# Tuning an antibody Fv against a Sulfurimonas putative metallopeptidase

Target, from a putative phage metallopeptidase domain-containing protein of Sulfurimonas sp.: MSNRYEHVTDQLVEVFLNVVEERFPELQNLKVYLVFDLKKRMNRGKFVLASIEKASSKIKFFTETEDNPEGYDLILIVNKNTFDIASDKDRKRIISHELRHVLFDEEGKILLIGHDICDFSSEIELNIDDPRWKERLTTEVLLSYE

Starting Fv: VH: EVQLQQSGPELVKPGASVKMSCKASGYDFDDYALHWVKQKPGQGLEWIGYIYPFDGETKYNEKFKGKATLTSDKSSSTAYMELSSLTSEDSAVYYCAREASQRYWGQGTLVTVSA VL: DIVMTQSPATLSVTPGDRVSLSCRASQSIHKFLHWYRQKSHESPRLLIKYASFLVSGIPSRFSGSGSGSDFTLSINSVEPEDVGVYYCQNGHSDPRTFGSGTKLEIK

Folding the sequences together gives this model.
């Protein structure tokens, strides 16, 4: 008996399409499979609201249909309770955040990238005068090894 | 409640310019693109472009580049469209609308270009 | 530019009829298709977004279907208030072109 995943509602599909249309027009041709995760998931002590991953070769094959002959490209997993509690604005934020991971490499293949900022909110507030100080200093240090 | 209030009708001469406004209320103005649509009398709808007030980003239908200029003023929650070098082909009702799927529309601004 | 072709140009019906309006895109626009109705002397009103999602406040007699390049707006029992011009719009890529419209009339 599978108790982990649930098929998405029209509400989530509508939010997804809205975010793609408004903020990610470059992704409009990608086939994204949406699914609810019923399980509370933690990663390194932080609650996971949603996640995105590439569809494996097996997944692409199993999702092939007459109307979708190449199957899905990506899987976007959204925590069910998170979506149900979230405001409309927060629902868009969750989807937008996950889609920001998606780029294309030089060959046009999907590339999932990590966050460009990982820091403490207190540190961000303290360093508002130079918010990219770590990138700047890192560049300077690397150049010093020449 | 989301409302888009557009400026009143304009009667202008060929060769002139006109600037119309679309004042938004009932939502956070910076969060949504405002689209502009032209409709000539008795004819269909034609997409002009949009402006995103957060950063001032604009996108234009190539047909309207050089004809239409979109701006916005965050402090007054107002978007503007200026039409230049007016001809009789510019006589139309011009609508502003919020979001890519244009759920919320202004009442339209009638522009009449007459010699 | 994506050309949006609507048919028929005019549709004359009797109240209670079931009607279907066609919209075809010149290339695939996936689900990024929107339907509007414009009544005489009014702004357009969004009826259906993303091909099949009925907008809040629009009567349930309206429905939409399709994906890719072929789309249909259906009204399962036309009422006199449904008179107007119906437009489809490409929401997939710029320019966000509209179809030429289908005028719905009551006989």

The target site was largely helical. It ran from Asp10, Val13 and Glu14 through Leu17, Asn18, Val20, Glu21 and Glu22 to Pro25 and Gln28, with Asn29 and Lys31 in a loop and Lys89 and Lys92 on another helical stretch. Binder residues are labelled VH or VL and numbered sequentially along each chain, and all others belong to the target.

Every structure and binding effect described here was computed, and none was measured.

## 1. VL p.Gly91His and p.His92Gln

In CDR-L3, VL Gly91 and VL His92 both hydrogen-bonded to target Gln28 through their backbones. The histidine also lay against Gln28 and hydrogen-bonded to Asn29.

Changing both was computed to be highly unfavorable, and the Fv could not be placed reliably. A side chain at the glycine position may have crowded the loop, though losing the histidine could also have mattered.

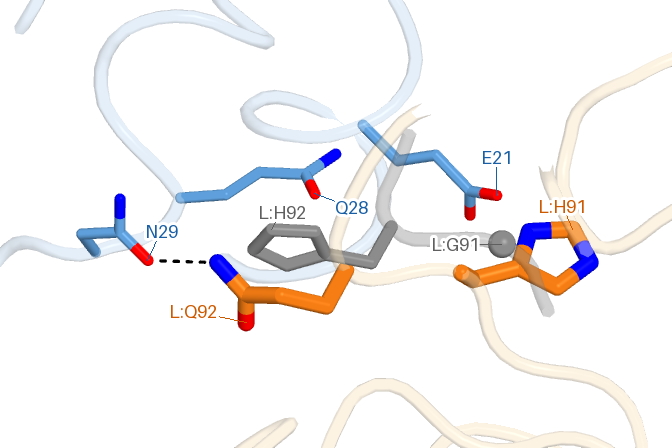
VL p.Gly91His and p.His92Gln by target Glu21, Gln28 and Asn29, with old side chains gray, new ones orange and target residues blue. The close-ups each come from a single predicted structure, whose polar contacts are dashed; the text follows the consensus of the predictions, so the two can differ.

## 2. VH p.Asp31Gln and VL p.Tyr50Asn

VH Asp31, in CDR-H1, formed a salt bridge with target Lys89. VL Tyr50, in CDR-L2, rested on Leu17, Asn18 and Glu21, hydrogen-bonding to the latter two.

The modelled interface deteriorated sharply, leaving the binding geometry uncertain. Glutamine lacks the charge for a salt bridge and asparagine covers far less surface than tyrosine, so either substitution could have contributed.

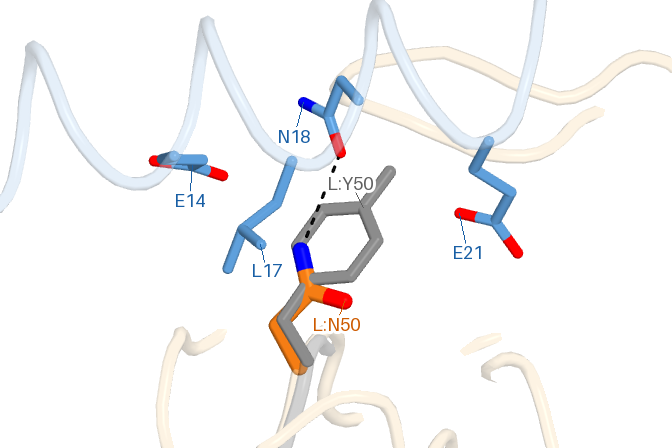
VL p.Tyr50Asn near target Glu14, Leu17, Asn18 and Glu21.

## 3. VH p.Ala100Asn and VL p.Phe53Asn

VH Ala100, in CDR-H3, sat against target Glu21, while VL Phe53, in CDR-L2, covered Asp10, Val13 and Glu14.

The calculation strongly disfavored this design and gave no dependable complex. Both nonpolar contact residues had become amides, which are costly to bury without hydrogen-bond partners. That may explain the loss.

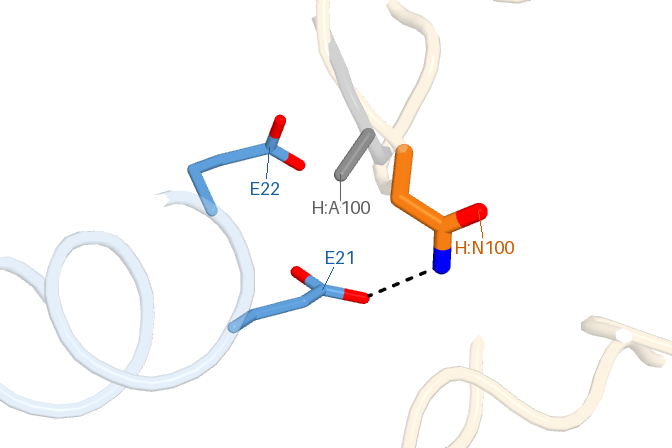
VH p.Ala100Asn beside target Glu21 and Glu22.

## 4. VL p.Phe32Leu and p.Gly91Arg

The ring of VL Phe32, in CDR-L1, nestled among target Leu17, Val20, Glu21 and Gln28. VL Gly91 held its backbone hydrogen bond to Gln28.

These substitutions were expected to reduce affinity greatly, and no convincing binding mode emerged. Leucine is hydrophobic but may not reproduce the ring's broad contact, and arginine may have been too large for the glycine's place.

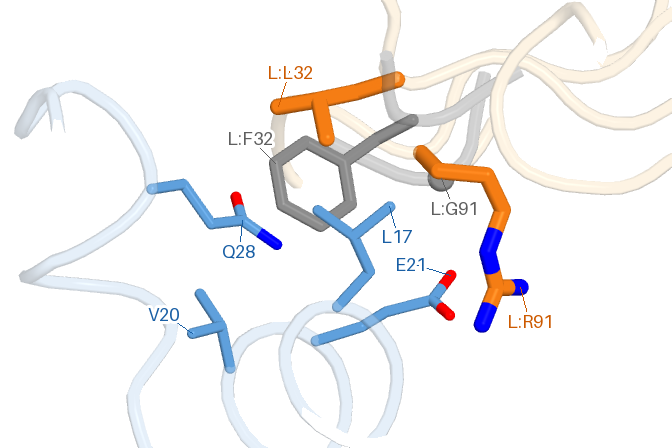
VL p.Phe32Leu and p.Gly91Arg, overlaid on the earlier design's pose, with target Leu17, Val20, Glu21 and Gln28.

## 5. VL p.Tyr50Thr and p.His92Asn

VL Tyr50 combined packing and hydrogen bonding around target Leu17, Asn18 and Glu21. VL His92 did likewise at Gln28 and Asn29.

The pair was computed to be very unfavorable, with the Fv's position left unresolved. Both replacements can form hydrogen bonds, but they probably lacked the reach and flat surface of the rings.

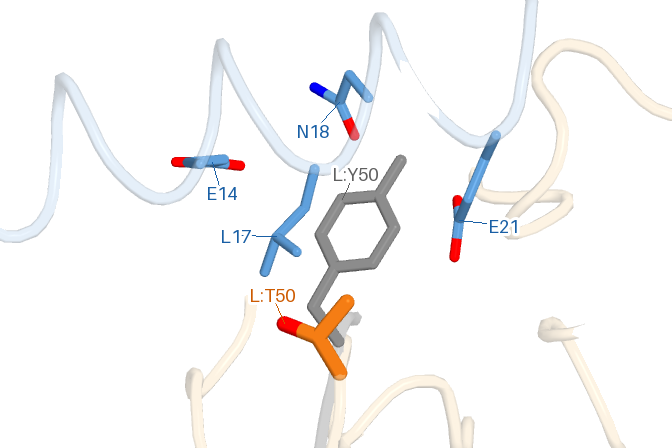
VL p.Tyr50Thr with target Glu14, Leu17, Asn18 and Glu21.

## 6. VH p.Tyr52Lys and p.Arg103Glu

Neither VH Tyr52, in CDR-H2, nor VH Arg103, in CDR-H3, made sustained contact with the target.

The modelled interface improved, and this design became the running best. VH Lys52 hydrogen-bonded to the backbone of target Glu22, and VH Ala100 gained a backbone hydrogen bond to the same residue. A long, positive side chain plausibly suited this acidic patch. VH Glu103 found no lasting partner, although an indirect contribution could not be excluded.

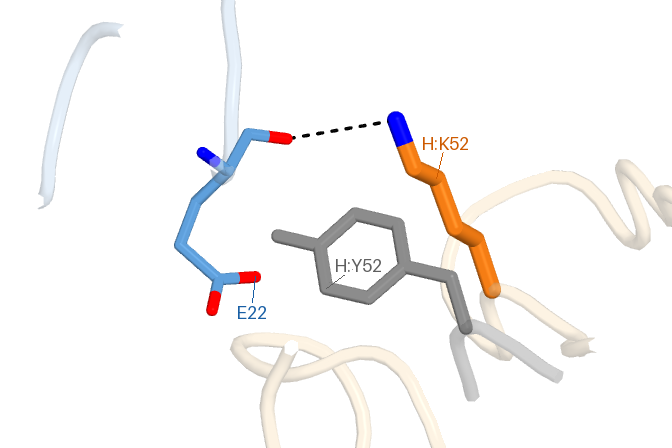
VH p.Tyr52Lys next to target Glu22.

## 7. VL p.Phe32Gln and p.Ser93Asn

VL Phe32 lay across target Leu17, Val20, Glu21 and Gln28, whereas VL Ser93, in CDR-L3, only grazed Gln28.

Relative to the running best, the design was heavily disfavored by the calculation, and its placement was unreliable. Since leucine at VL 32 had also accompanied a large drop, the missing aromatic ring was a likely cause, though neither design isolated it.

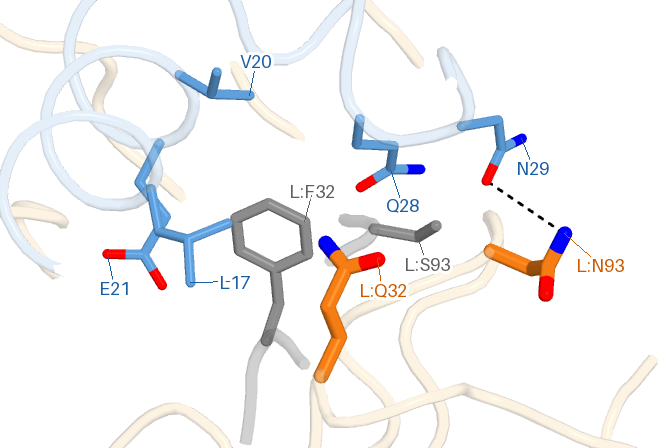
VL p.Phe32Gln and p.Ser93Asn among target Leu17, Val20, Glu21, Gln28 and Asn29.

## 8. VH p.Tyr32His and VL p.Lys49Gln

VH Tyr32, in CDR-H1, brushed target Lys92. The framework residue VL Lys49 leaned against Glu14 and formed a salt bridge with it.

A steep fall in affinity was predicted, with no trustworthy structure for the complex. Neutralizing the lysine removed a charge partner for the acidic helix, which offers one explanation, but the histidine may have shared responsibility.

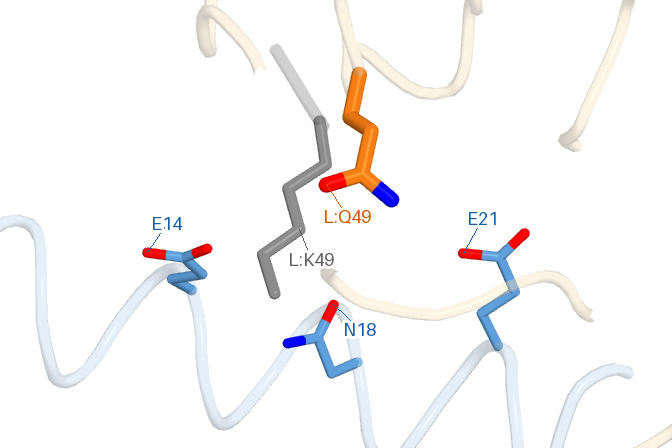
VL p.Lys49Gln near target Glu14, Asn18 and Glu21.

## 9. VH p.Asp31Glu and p.Ala33Ser

Within CDR-H1, VH Asp31 paired with target Lys89, and VH Ala33 made only glancing contact with Glu22.

This combination was computed to be favorable and was carried forward in the running best. VH Glu31 preserved the salt bridge, while VH Ser33 hydrogen-bonded to Glu22 through both backbone and side chain. A small hydroxyl donor suits a nearby carboxylate, and the longer acid may have reached Lys89 more comfortably.

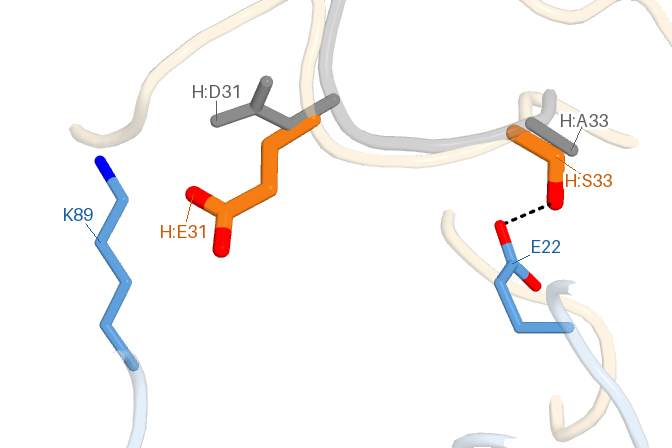
VH p.Asp31Glu and p.Ala33Ser with target Glu22 and Lys89.

## 10. VH p.Ser101Glu and VL p.His34Asn

VH Ser101, in CDR-H3, lightly touched target Glu21, to which VL His34, in CDR-L1, was hydrogen-bonded.

The modelled interface deteriorated severely, and the docking became uncertain. The new glutamate may have repelled Glu21, and the shorter asparagine may have failed to reach it.

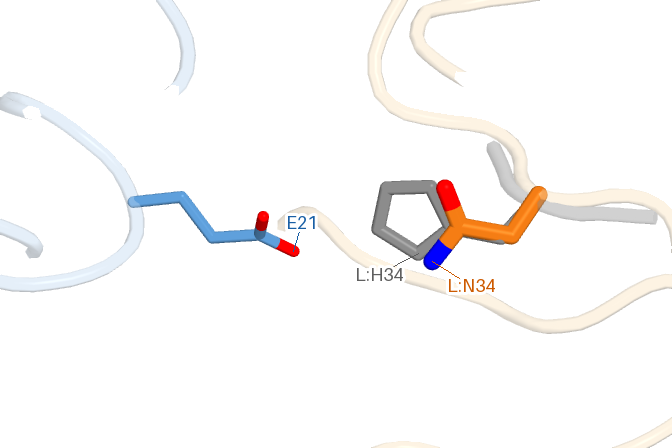
VL p.His34Asn, overlaid on the earlier design's pose, beside target Glu21.

## 11. VH p.Ala100Lys and VL p.Tyr50Asn

VH Ala100 fitted against target Glu21, with its backbone bonded to Glu22. VL Tyr50 covered Leu17, Asn18 and Glu21 and hydrogen-bonded to the last two.

The calculation disfavored the pair by a wide margin and settled on no credible arrangement. Lysine matched the local charge in principle, but it may have lacked room, or any benefit may have been outweighed by losing the tyrosine.

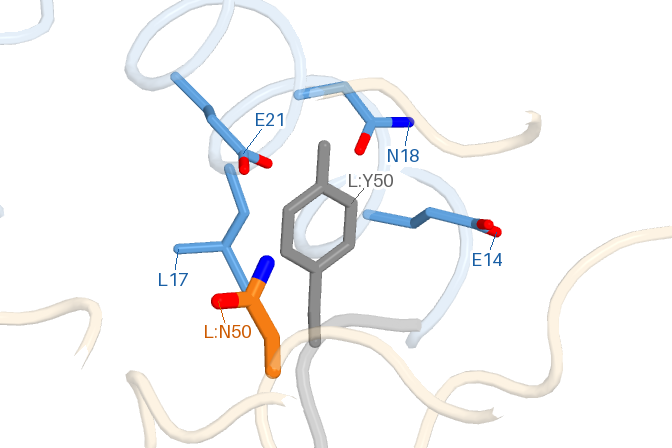
VL p.Tyr50Asn shown with target Glu14, Leu17, Asn18 and Glu21.

## 12. VL p.Gly91Tyr and p.His92Thr

The backbone of VL Gly91 bonded to target Gln28. VL His92 rested against that residue and hydrogen-bonded to Asn29.

Replacing them was expected to reduce affinity drastically, and the new contacts could not be assigned. Like histidine and arginine before it, tyrosine added bulk at VL 91, again suggesting crowding. Threonine may also have covered Gln28 poorly.

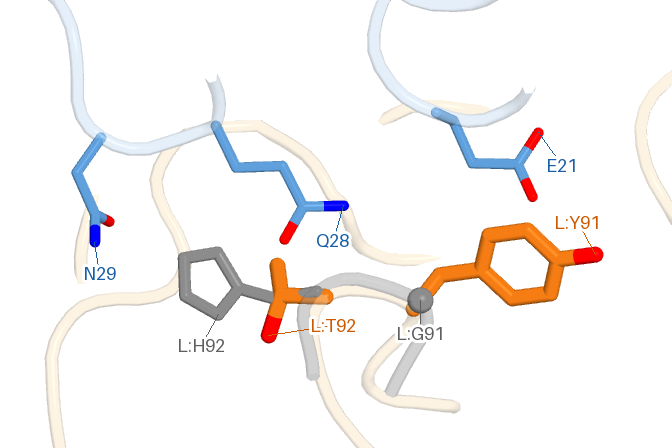
VL p.Gly91Tyr and p.His92Thr near target Glu21, Gln28 and Asn29.

## 13. VL p.His30Arg and p.Gly91Tyr

VL His30, in CDR-L1, lay against target Asn29 and hydrogen-bonded to it, while VL Gly91 engaged Gln28.

The result was computed to be strongly unfavorable, without a well-defined bound state. Every design that enlarged VL 91 had fared this way, so this one revealed little about the arginine itself.

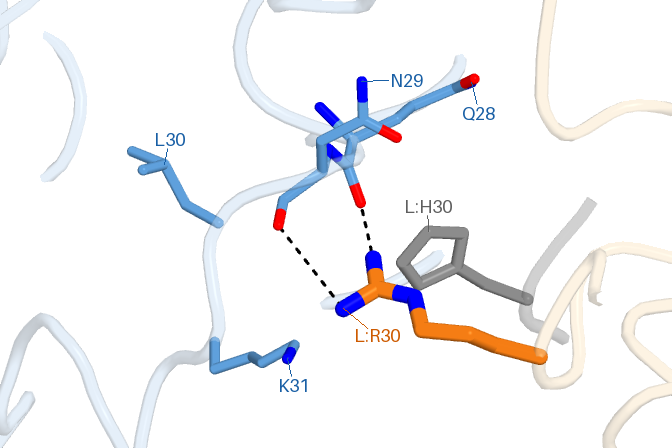
VL p.His30Arg alongside target Gln28, Asn29, Leu30 and Lys31.

## 14. VH p.Tyr32Phe and p.Ser101Tyr

Both residues were peripheral: VH Tyr32 skimmed target Glu22 and Lys92, and VH Ser101 skimmed Glu21.

The modelled interface deteriorated greatly. VH Phe32 kept the same faint contacts, and VH Tyr101 only grazed Asn18 and Glu21, but the salt bridge from VH Glu31 to Lys89 disappeared. The substitutions may have shifted the VH loops, although these contacts did not fully explain so large a drop.

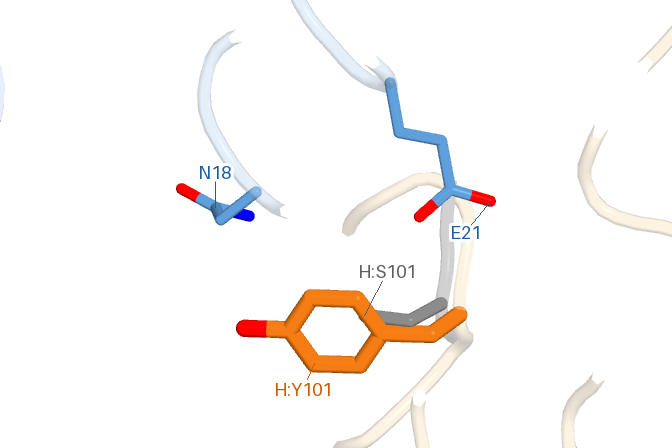
VH p.Ser101Tyr by target Asn18 and Glu21.

## 15. VL p.Ser93Leu and p.Asp94Gly

In CDR-L3, VL Ser93 had slight contact with target Gln28, and VL Asp94 had no persistent partner.

These substitutions were expected to enhance affinity, and both entered the running best. VL Leu93 settled against Pro25 and made a backbone hydrogen bond to Gln28, while VL Gly94 stayed unengaged. Leucine probably suited the nonpolar proline ring. Glycine might also have helped by relaxing the loop or removing negative charge near an acidic surface.

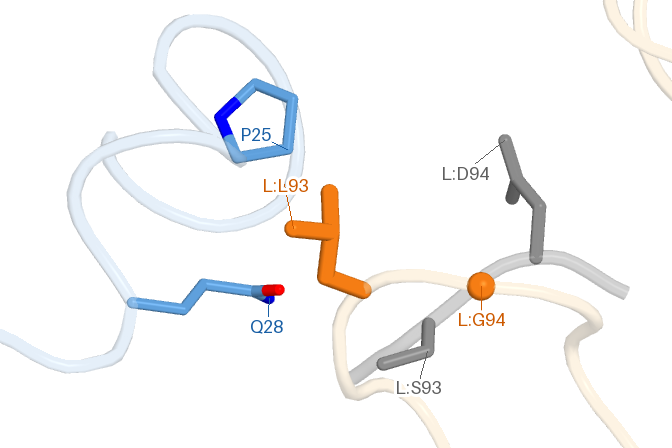
VL p.Ser93Leu and p.Asp94Gly with target Pro25 and Gln28.

## 16. VH p.Ala100His and VL p.Tyr50Asn

VH Ala100 contacted target Glu21 and bonded to Glu22 through its backbone. VL Tyr50 spanned Leu17, Asn18 and Glu21, with a hydrogen bond to Glu21.

The design was disfavored by the calculation, though less severely than earlier ones carrying VL Asn50. VH His100 lay against Glu21 and Glu22 and hydrogen-bonded to their backbones. VL Asn50 touched Leu17 and bonded to Asn18, but did not reach Glu21. Elsewhere, VL Lys49 lost its packing and salt bridge with Glu14, and VH Glu99 lost a hydrogen bond to Asn18. These losses apparently outweighed the histidine's new contacts.

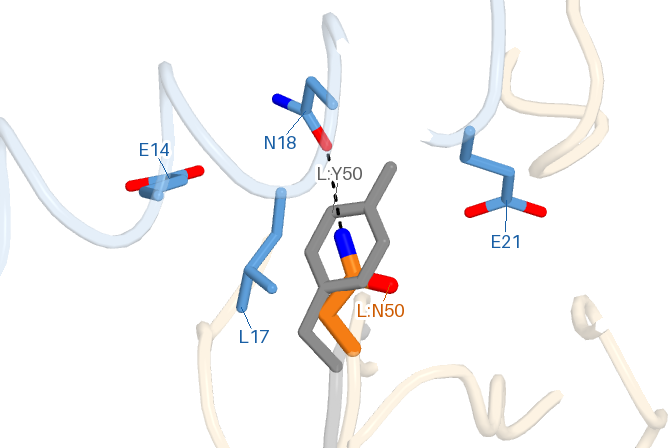
VL p.Tyr50Asn amid target Glu14, Leu17, Asn18 and Glu21.

## The final design and what the target wants

Design 15 was the best overall, with a confidently modelled interface and a large predicted gain over the start. It carried VH p.Asp31Glu, p.Ala33Ser, p.Tyr52Lys and p.Arg103Glu, plus VL p.Ser93Leu and p.Asp94Gly.

Final Fv: VH: EVQLQQSGPELVKPGASVKMSCKASGYDFDEYSLHWVKQKPGQGLEWIGYIKPFDGETKYNEKFKGKATLTSDKSSSTAYMELSSLTSEDSAVYYCAREASQEYWGQGTLVTVSA VL: DIVMTQSPATLSVTPGDRVSLSCRASQSIHKFLHWYRQKSHESPRLLIKYASFLVSGIPSRFSGSGSGSDFTLSINSVEPEDVGVYYCQNGHLGPRTFGSGTKLEIK

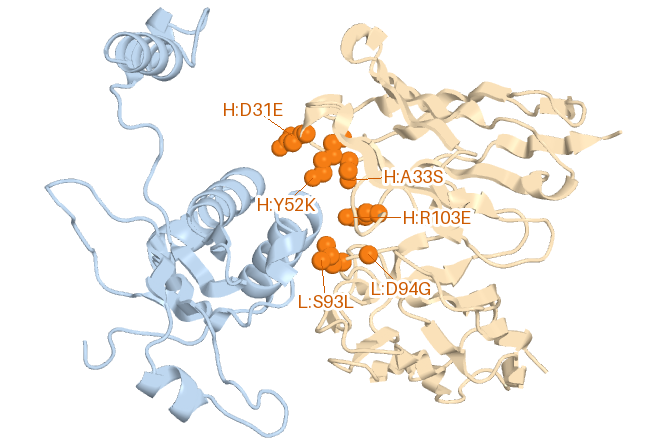
The whole final complex, with the target pale blue, the binder pale orange and side chains that differ from the start as orange spheres.

Because substitutions came in pairs, individual preferences remain inferences. The predictions favored keeping an aromatic core: VL Phe32 and VL Tyr50 around target Leu17 and Glu21, and VL Phe53 over Val13. Glu21 was also held by VL His34, a salt bridge from VL Arg96 and the compact VH Ala100. Around Gln28 and Asn29, they favored histidines at VL 30 and 92 and glycine at VL 91.

At the edges, the calculations favored complementary charges, with VL Lys49 facing target Glu14 and an acid at VH 31 facing Lys89. Gains came with hydrogen-bond donors for Glu22, namely VH Ser33 and VH Lys52, and with hydrophobic VL Leu93 against Pro25.

The combinations to avoid were those that replaced core rings with smaller or nonaromatic side chains, neutralized salt bridges, or added bulk at VL 91, VH 100 or VH 101. Overall, the predictions favored preserving the VL core and adding contacts from underused positions around it.